# Side-chain substitutions in a minibinder against an HPr family phosphocarrier protein

The starting design is a helical minibinder of 92 residues that rests its first two helices against an HPr family phosphocarrier protein from Coriobacteriales. Every structure and change in binding described here is computed, not measured.

Target sequence: MVTVHVSCGIPAGLHARPAAEFTALAQQFQSDIYLRNVSASGEFYNAKRPTQLLAADVWQNQLVELEIDGPDEEECARVLKQYLIGR

Starting design: PPPGETEAERRRRHKAKLGRLLHQAGDFIAENPDAPESVILEFMEFLEAIKRALRAYGDAQAEARIRYADRLLEVLERNLVAWRRRMRRRNQ

The two are predicted to dock like this:
């Protein structure tokens, strides 16, 4: 299992189109991927489900934790972290 | 939940959460008209669950939100038809 902490750099946060892009990207990996908004309630959500991603309610500059467990967990962590950085 | 929260405060917090989720769903649907079938169906189910939860409140705000959710469901139905038409064309 890999744990990632990253501040969300996406101007609109994980909403609307970024939410759709993030879930589509997450769905390309075999690993289980759970996300929580450390700056808010801190509940873990399934990052492969867009309705759950919206429930995390991630805004720019909020701290996100990813917990990734599976055969491709390291590549998954690298790719999703880079997406959240937003540059 | 906050410690010492009253039942009335819990109900307000839950109702506010439903409103936020509904607003976020609306924005997602508007910005992703080409979402795949599985995403469209997931959002349809999500909106039905929000409507069921809103019925517990019974006030004018909850009723207005239910009507908005119904409008979003109509958009999703149109998006689903469009997606299925694209798949038929790709298979020809």
């Amino acid at each position: 299992m890999v744990t990632v902490h990253v501040s969300c750099g996406i101007p609109a946060g994980l909403h609307a189109r970024p939410a759709a892009e993030f879930t589509a990207l997450a769905q390309q990996f075999q690993s289980d991927i759970y996300l929580r908004n450390v700056s808010a309630s801190g509940e873990f959500y399934n990052a492969k489900r867009p309705t759950q991603l919206l429930a995390a309610d991630v805004w720019q500059n909020q701290l996100v934790e990813l917990e990734i467990d599976g055969p491709d967990e390291e590549e998954c962590a690298r790719v999703l972290k880079q997406y959240l950085i937003g540059r | 939940p906050p410690p010492g929260e009253t039942e009335a405060e819990r109900r307000r917090r839950h109702k506010a959460k439903l409103g936020r989720l509904l607003h976020q769903a609306g924005d997602f649907i508007a910005e992703n008209p080409d979402a795949p079938e599985s995403v469209i169906l997931e959002f349809m189910e999500f909106l039905e669950a929000i409507k069921r939860a809103l019925r517990a409140y019974g006030d004018a705000q909850a009723e207005a939100r239910i009507r908005y959710a119904d409008r979003l469901l109509e958009v999703l139905e149109r998006n689903l038809v469009a997606w299925r038409r694209r798949m038929r064309r790709r298979n020809q």

On binder helix 1, F28 lies against a largely nonpolar patch formed by target A16, A19, A20, P50 and L54, with binder L21, Q24 and E31 making contacts on either side. From helix 2, V39, E42, F43 and F46 gather around target P50 and T51. Each mutant is made from, and compared with, the working design, meaning the best design so far.

## F43A

Binder F43, on helix 2, packs against target P50, T51 and L54. In silico, the F43A mutant's affinity declines sharply relative to the working design, and no reliable bound arrangement emerges. Alanine leaves only a methyl group in place of the ring, probably too little to cover this surface.

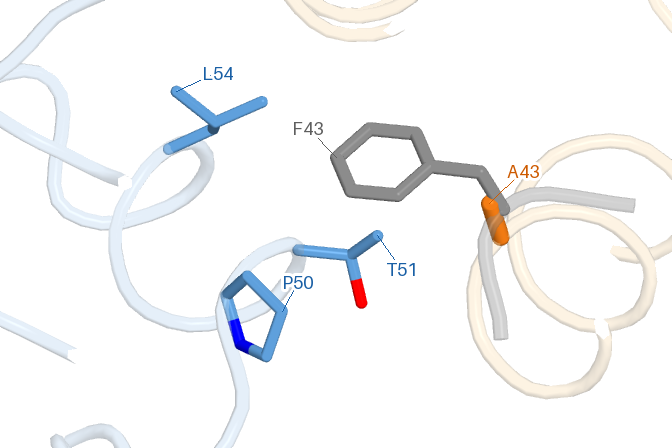
F43A beside target P50, T51 and L54, with the old side chain in gray, the new one in orange and target residues in blue. Throughout, dashed lines are the polar contacts of just the one model drawn; the text follows the consensus of the predictions, so the two can differ.

## D27E, N32T and E42L

Binder D27 grazes target A16, whose backbone forms a hydrogen bond with binder N32. Binder E42 makes a salt bridge to target R49 and hydrogen-bonds to both the backbone and side chain of target T51. Predicted affinity for this mutant is severely compromised, and its placement is uncertain. Leucine cannot make the polar contacts of glutamate, a plausible cause, although the other substitutions may contribute.

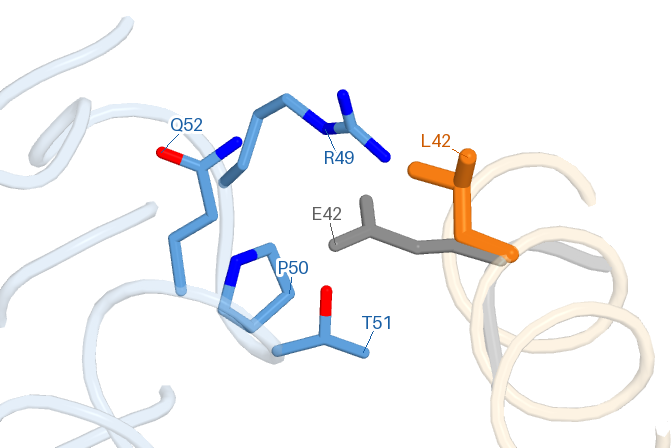
E42L superimposed on the working design's pose, near target R49, P50, T51 and Q52.

## L21F, N32E and E42A

Binder L21 touches target A55, while binder N32 bonds to target A16 and binder E42 to target R49 and T51. In the computational screen, these substitutions are predicted to weaken binding greatly. No dependable complex is obtained. Alanine removes the carboxylate at position 42, but that effect cannot be separated from the accompanying changes.

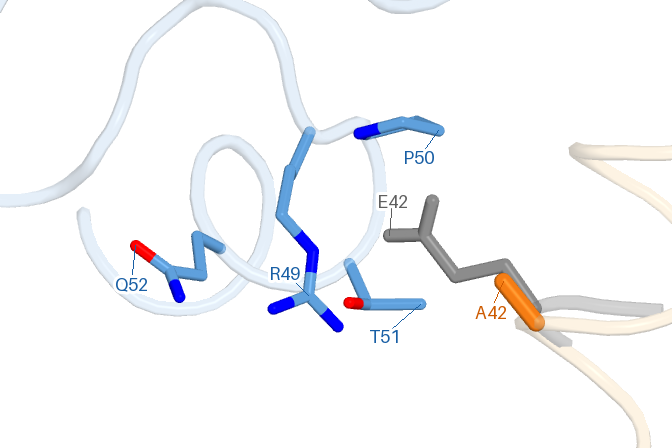
E42A overlaid on the working design's pose, with target R49, P50, T51 and Q52.

## E42Y

Here only binder E42, the partner of target R49, P50 and T51, changes. E42Y is expected to weaken binding drastically, and the mutant cannot be placed with confidence. The carboxylate appears to be what matters: it can pair with arginine while accepting hydrogen bonds from threonine, a combination that bulky, neutral tyrosine cannot reproduce.

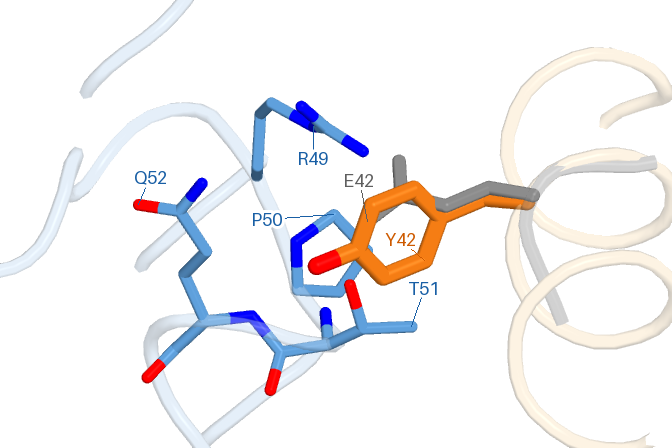
E42Y mapped onto the working design's pose, beside target R49, P50, T51 and Q52.

## F46M

Binder F46, a helical turn beyond E42, leans on target T51. Introduced into the working design, F46M produces essentially no net change in predicted binding and is not kept. Methionine still touches T51, while binder L21 trades target A55 for L54. A flexible nonpolar chain seems to serve as well as a ring here.

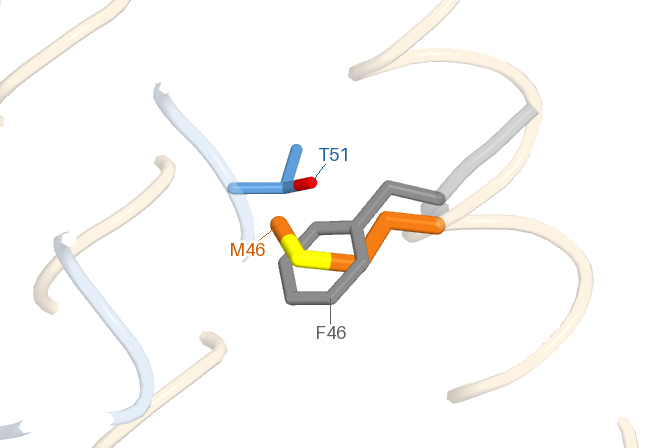
F46M next to target T51.

## H14L, Q24E and A60E

Binder Q24 lies against target H15 and L54, whereas binder H14 (helix 1) and A60 (helix 3) make no lasting contact. Computed affinity following these substitutions turns out lower. The new E24 keeps H15 but loses L54. A charged group may sit less comfortably beside leucine than a neutral amide does, though Q24E is not tested alone.

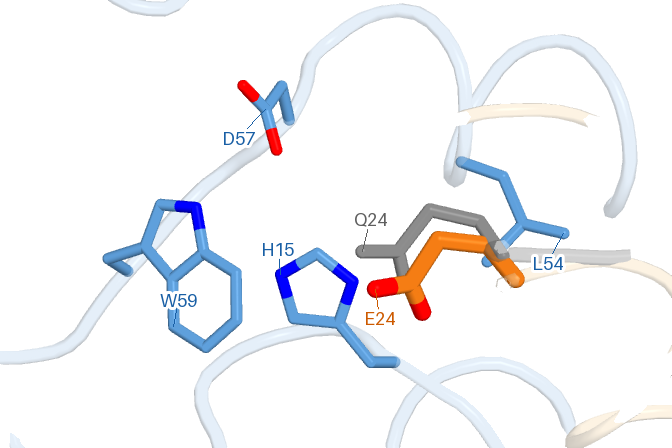
Q24E among target H15, L54, D57 and W59.

## Q24S, E31Q and E42L

Binder Q24 contacts target H15 and L54, binder E31 rests on target A16, and binder E42 bonds to target R49 and T51. In silico, this mutant's affinity falls far below that of the working design. Without a trustworthy complex, its contacts are unknown, but loss of the E42 carboplate-like charge and hydrogen bonding could account for much of the decline.

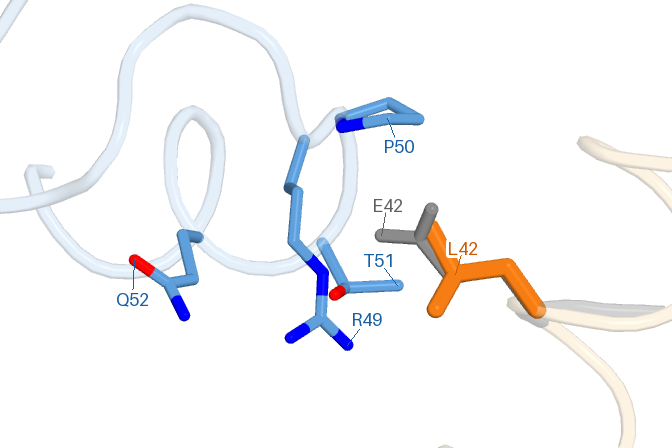
E42L placed on the working design's pose, alongside target R49, P50, T51 and Q52.

## A25W

Binder A25, on helix 1, only brushes target L54. Modelled affinity for A25W is compromised, even though tryptophan reaches target T51 and L54. The added contacts do not explain the loss. The large ring may crowd a surface that binder F43 already occupies.

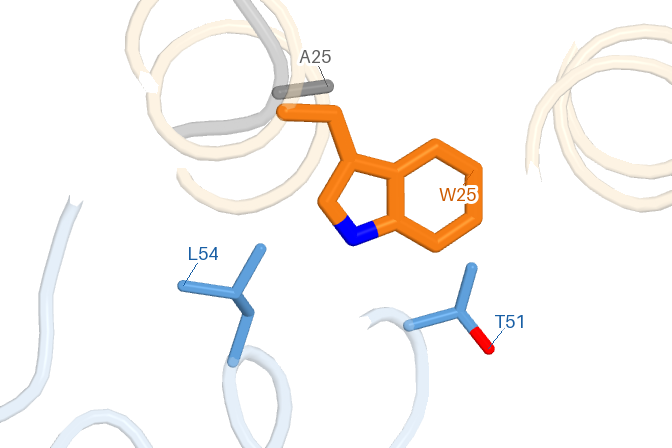
A25W with target T51 and L54.

## K17Y

Binder K17, on helix 1, makes only glancing contact with target E43 and Y45. K17Y is predicted to strengthen binding, and this mutant replaces the starting sequence as the working design.

Tyrosine hydrogen-bonds to the backbone of target A55 and lies against target D57. Its rigid ring probably holds the hydroxyl in place, where flexible lysine finds no firm partner. The gain comes despite losses elsewhere: binder L21 leaves target A55, binder F28 leaves target L54, and binder N32 gives up its bond to target A16.

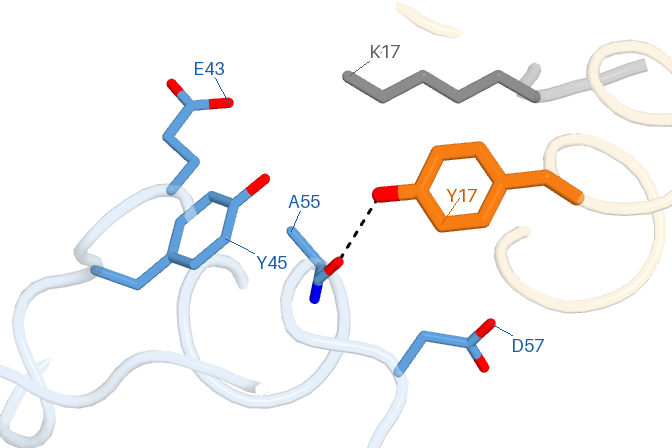
K17Y among target E43, Y45, A55 and D57.

## F28Y, N32T and A62S

Binder F28 now sits on target A20 and P50, the binder loop residue N32 skims A20, and binder A62, on helix 3, has no stable contact. Together, the substitutions are expected to improve binding, and all three join K17Y in the working design.

Y28 spreads over target A16, A19, A20, P50 and L54, while binder T32 remains marginal and S62 stays off the target. Fuller coverage of the nonpolar patch is a likely explanation, but no mutant isolates F28Y.

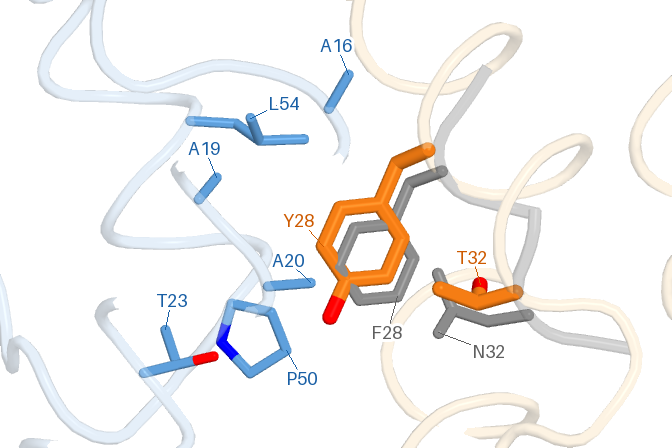
F28Y and N32T with target A16, A19, A20, T23, P50 and L54.

## Y17K, A53G and Y68E

Binder Y17 engages target A55 and D57, while binder A53 (helix 2) and Y68 (helix 3) lie outside the interface. Introduced into the working design, these substitutions produce a loss in predicted binding. The restored lysine has no steady partner, although binder V39 regains target P50. Undoing K17Y probably contributes, and glycine may also loosen helix 2.

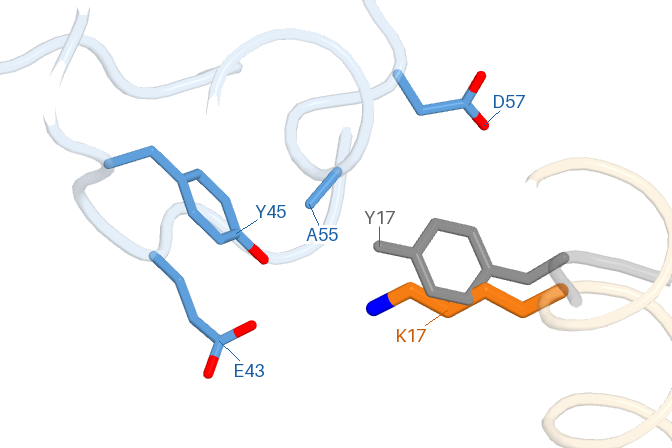
Y17K near target E43, Y45, A55 and D57.

## Y17L, D27T and Y28W

On binder helix 1, Y17 bonds to target A55, D27 grazes target A16, and Y28 covers the nonpolar patch. Computed affinity after these substitutions turns out much lower.

Leucine touches target D57 but lacks the bond to A55, and tryptophan keeps target A19, A20 and P50 while losing A16 and L54. Binder T27 now packs against A16, and binder Q24 bonds to its backbone. These gains apparently cannot offset replacing both tyrosines.

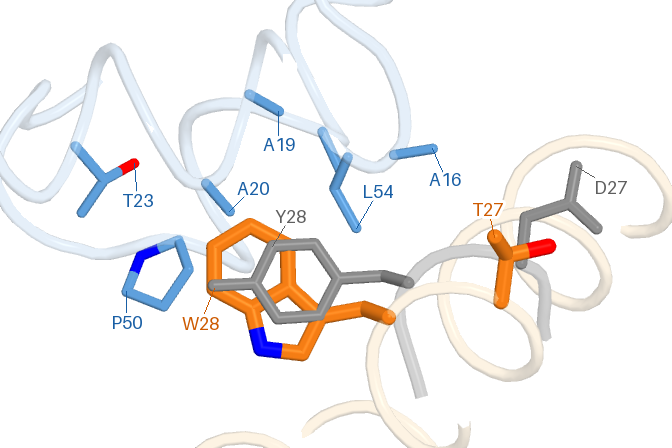
Y28W and D27T with target A16, A19, A20, T23, P50 and L54.

## D27W, E31S and E42L

In the working design, binder D27 is at the fringe of target A16, binder E31 forms a salt bridge with target R17, and binder E42 holds target R49 and T51. In silico, the mutant's affinity declines steeply.

The binder shifts on the target. Its W27 meets target A16, but S31 has no partner and L42 retains only target P50. Binder Q24 also loses target L54, and binder Y28 loses target A16. Removing the salt bridges plausibly lets the helices slip.

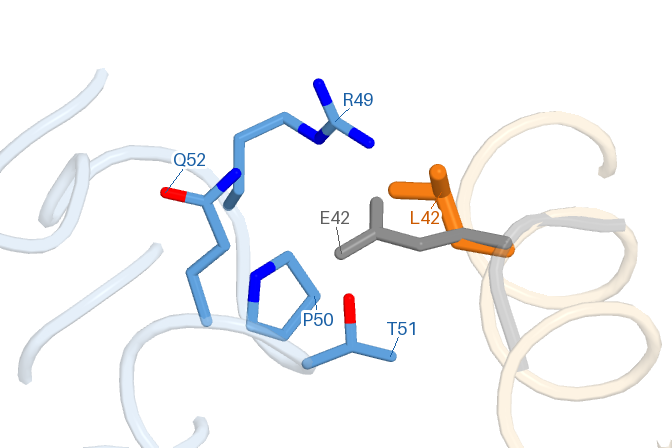
E42L beside target R49, P50, T51 and Q52.

## A25S, E31Y and E42R

Binder A25 lightly touches target L54, and binder E31 and E42 pair with target R17 and R49, respectively. Predicted affinity for this combination is heavily compromised, with no convincing bound orientation. Neither salt bridge can survive, and arginine at position 42 would probably repel target R49, though the individual effects are unresolved.

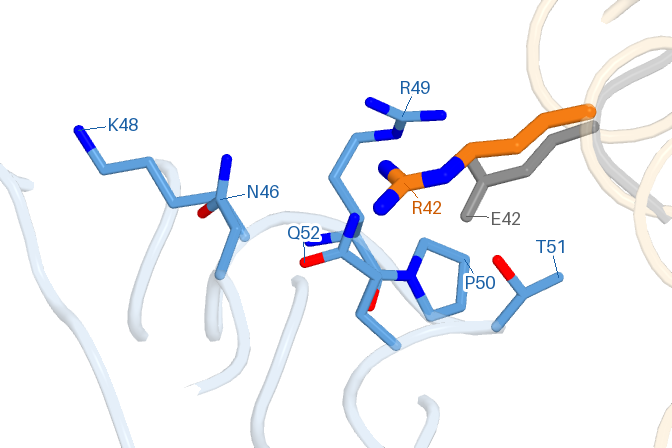
E42R superimposed on the working design's pose, near target K48, R49, P50 and T51.

## Y57F

Binder Y57 sits in a loop without persistent target contact. In the computational screen, Y57F is predicted to leave binding about the same, so tyrosine stays. Phenylalanine likewise remains off the target, and binder V39 picks up target P50 without evident benefit. This hydroxyl seems unimportant to the interface.

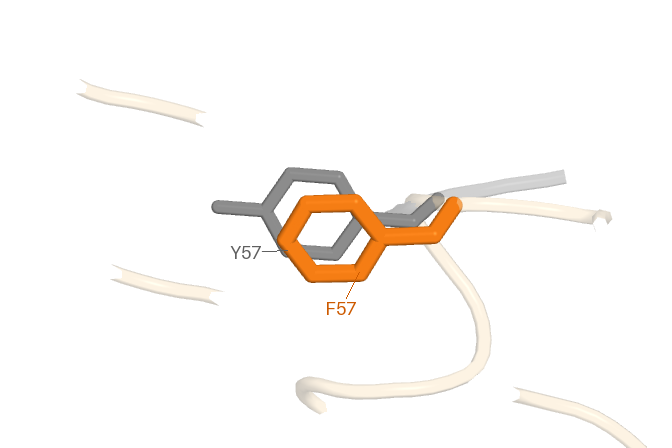
Y57F, with no target residue near enough to be drawn.

## Y17K, A60D and L80R

Binder Y17 contacts target A55 and D57, whereas A60 and L80 on binder helix 3 have no regular target partner. These substitutions are expected to weaken binding greatly.

Lysine again loses the tyrosine's contacts. Binder Q24 exchanges packing on target L54 for a hydrogen bond to target D57, and the backbone of binder E31 bonds to target R17. The contacts do not readily explain why this loss exceeds that of the earlier Y17K mutant. The new charges may disturb the binder's own fold.

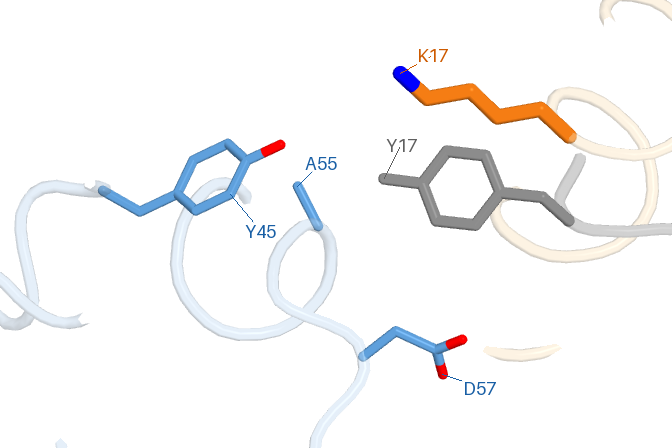
Y17K alongside target Y45, A55 and D57.

## Y17F, R20H and F46L

Binder Y17 bonds to the backbone of target A55, binder R20 forms a salt bridge with target D57, and binder F46 rests on target T51. Introduced into the working design, the substitutions produce a loss in modelled binding and are not retained.

Phenylalanine at position 17 makes no lasting contact, suggesting that the hydroxyl holds the tyrosine ring in place. Histidine packs against D57 and hydrogen-bonds to it, but without the salt bridge. Leucine still touches T51, and binder V39 gains target P50. The lost polar interactions are plausible causes, though neither is isolated.

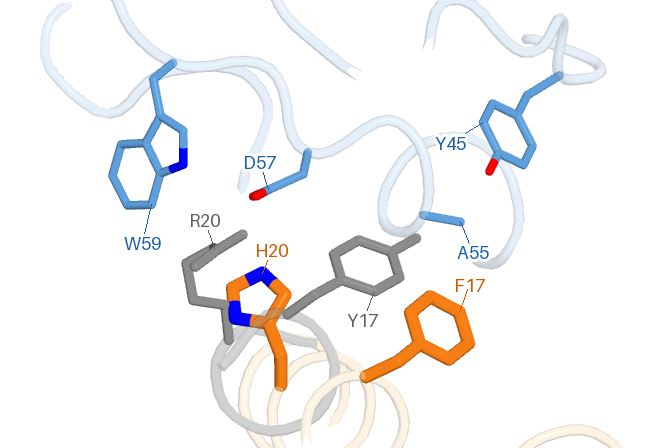
R20H and Y17F with target Y45, A55, D57 and W59.

## The design carrying K17Y, F28Y, N32T and A62S

The best design overall is predicted to bind far better than the starting design, and its interface is modelled with confidence.

Final design: PPPGETEAERRRRHKAYLGRLLHQAGDYIAETPDAPESVILEFMEFLEAIKRALRAYGDAQSEARIRYADRLLEVLERNLVAWRRRMRRRNQ

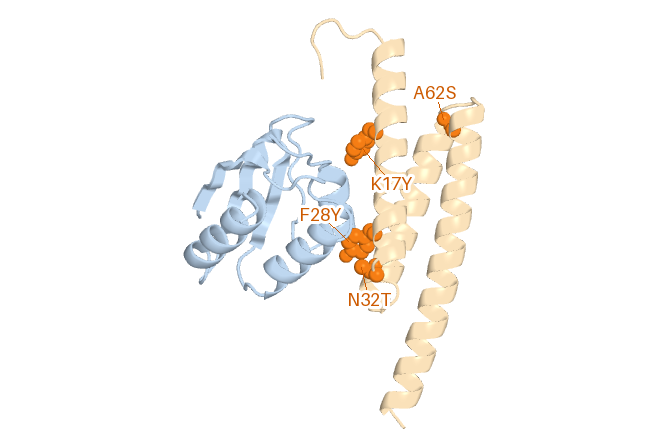
The final complex, with the target in pale blue, the binder in pale orange and the side chains from K17Y, F28Y, N32T and A62S as orange spheres.

## What the target wants from a binder

The predictions favor a nonpolar center bordered by well-placed polar groups. At the center, binder F43 covers target P50, T51 and L54, and binder Y28 spans the adjoining alanine-rich patch, although its advantage over phenylalanine is seen only alongside other substitutions. Binder position 46 accepts phenylalanine or methionine, and neutral glutamine appears to suit position 24.

Among the polar positions, the best-supported choices are glutamate at 42, facing target R49 and T51, and tyrosine at 17, reaching the backbone of target A55. Binder R20 and E31 add charges complementary to target D57 and R17, though neither is varied alone.

The predictions argue against removing the carboxylate at binder position 42, cutting F43 down to alanine, or putting tryptophan at 25. Combined substitutions also caution against losing the hydroxyl at 17 or enlarging 28 to tryptophan. On this surface, matching side-chain size, charge and hydrogen bonding appears to matter more than adding bulk.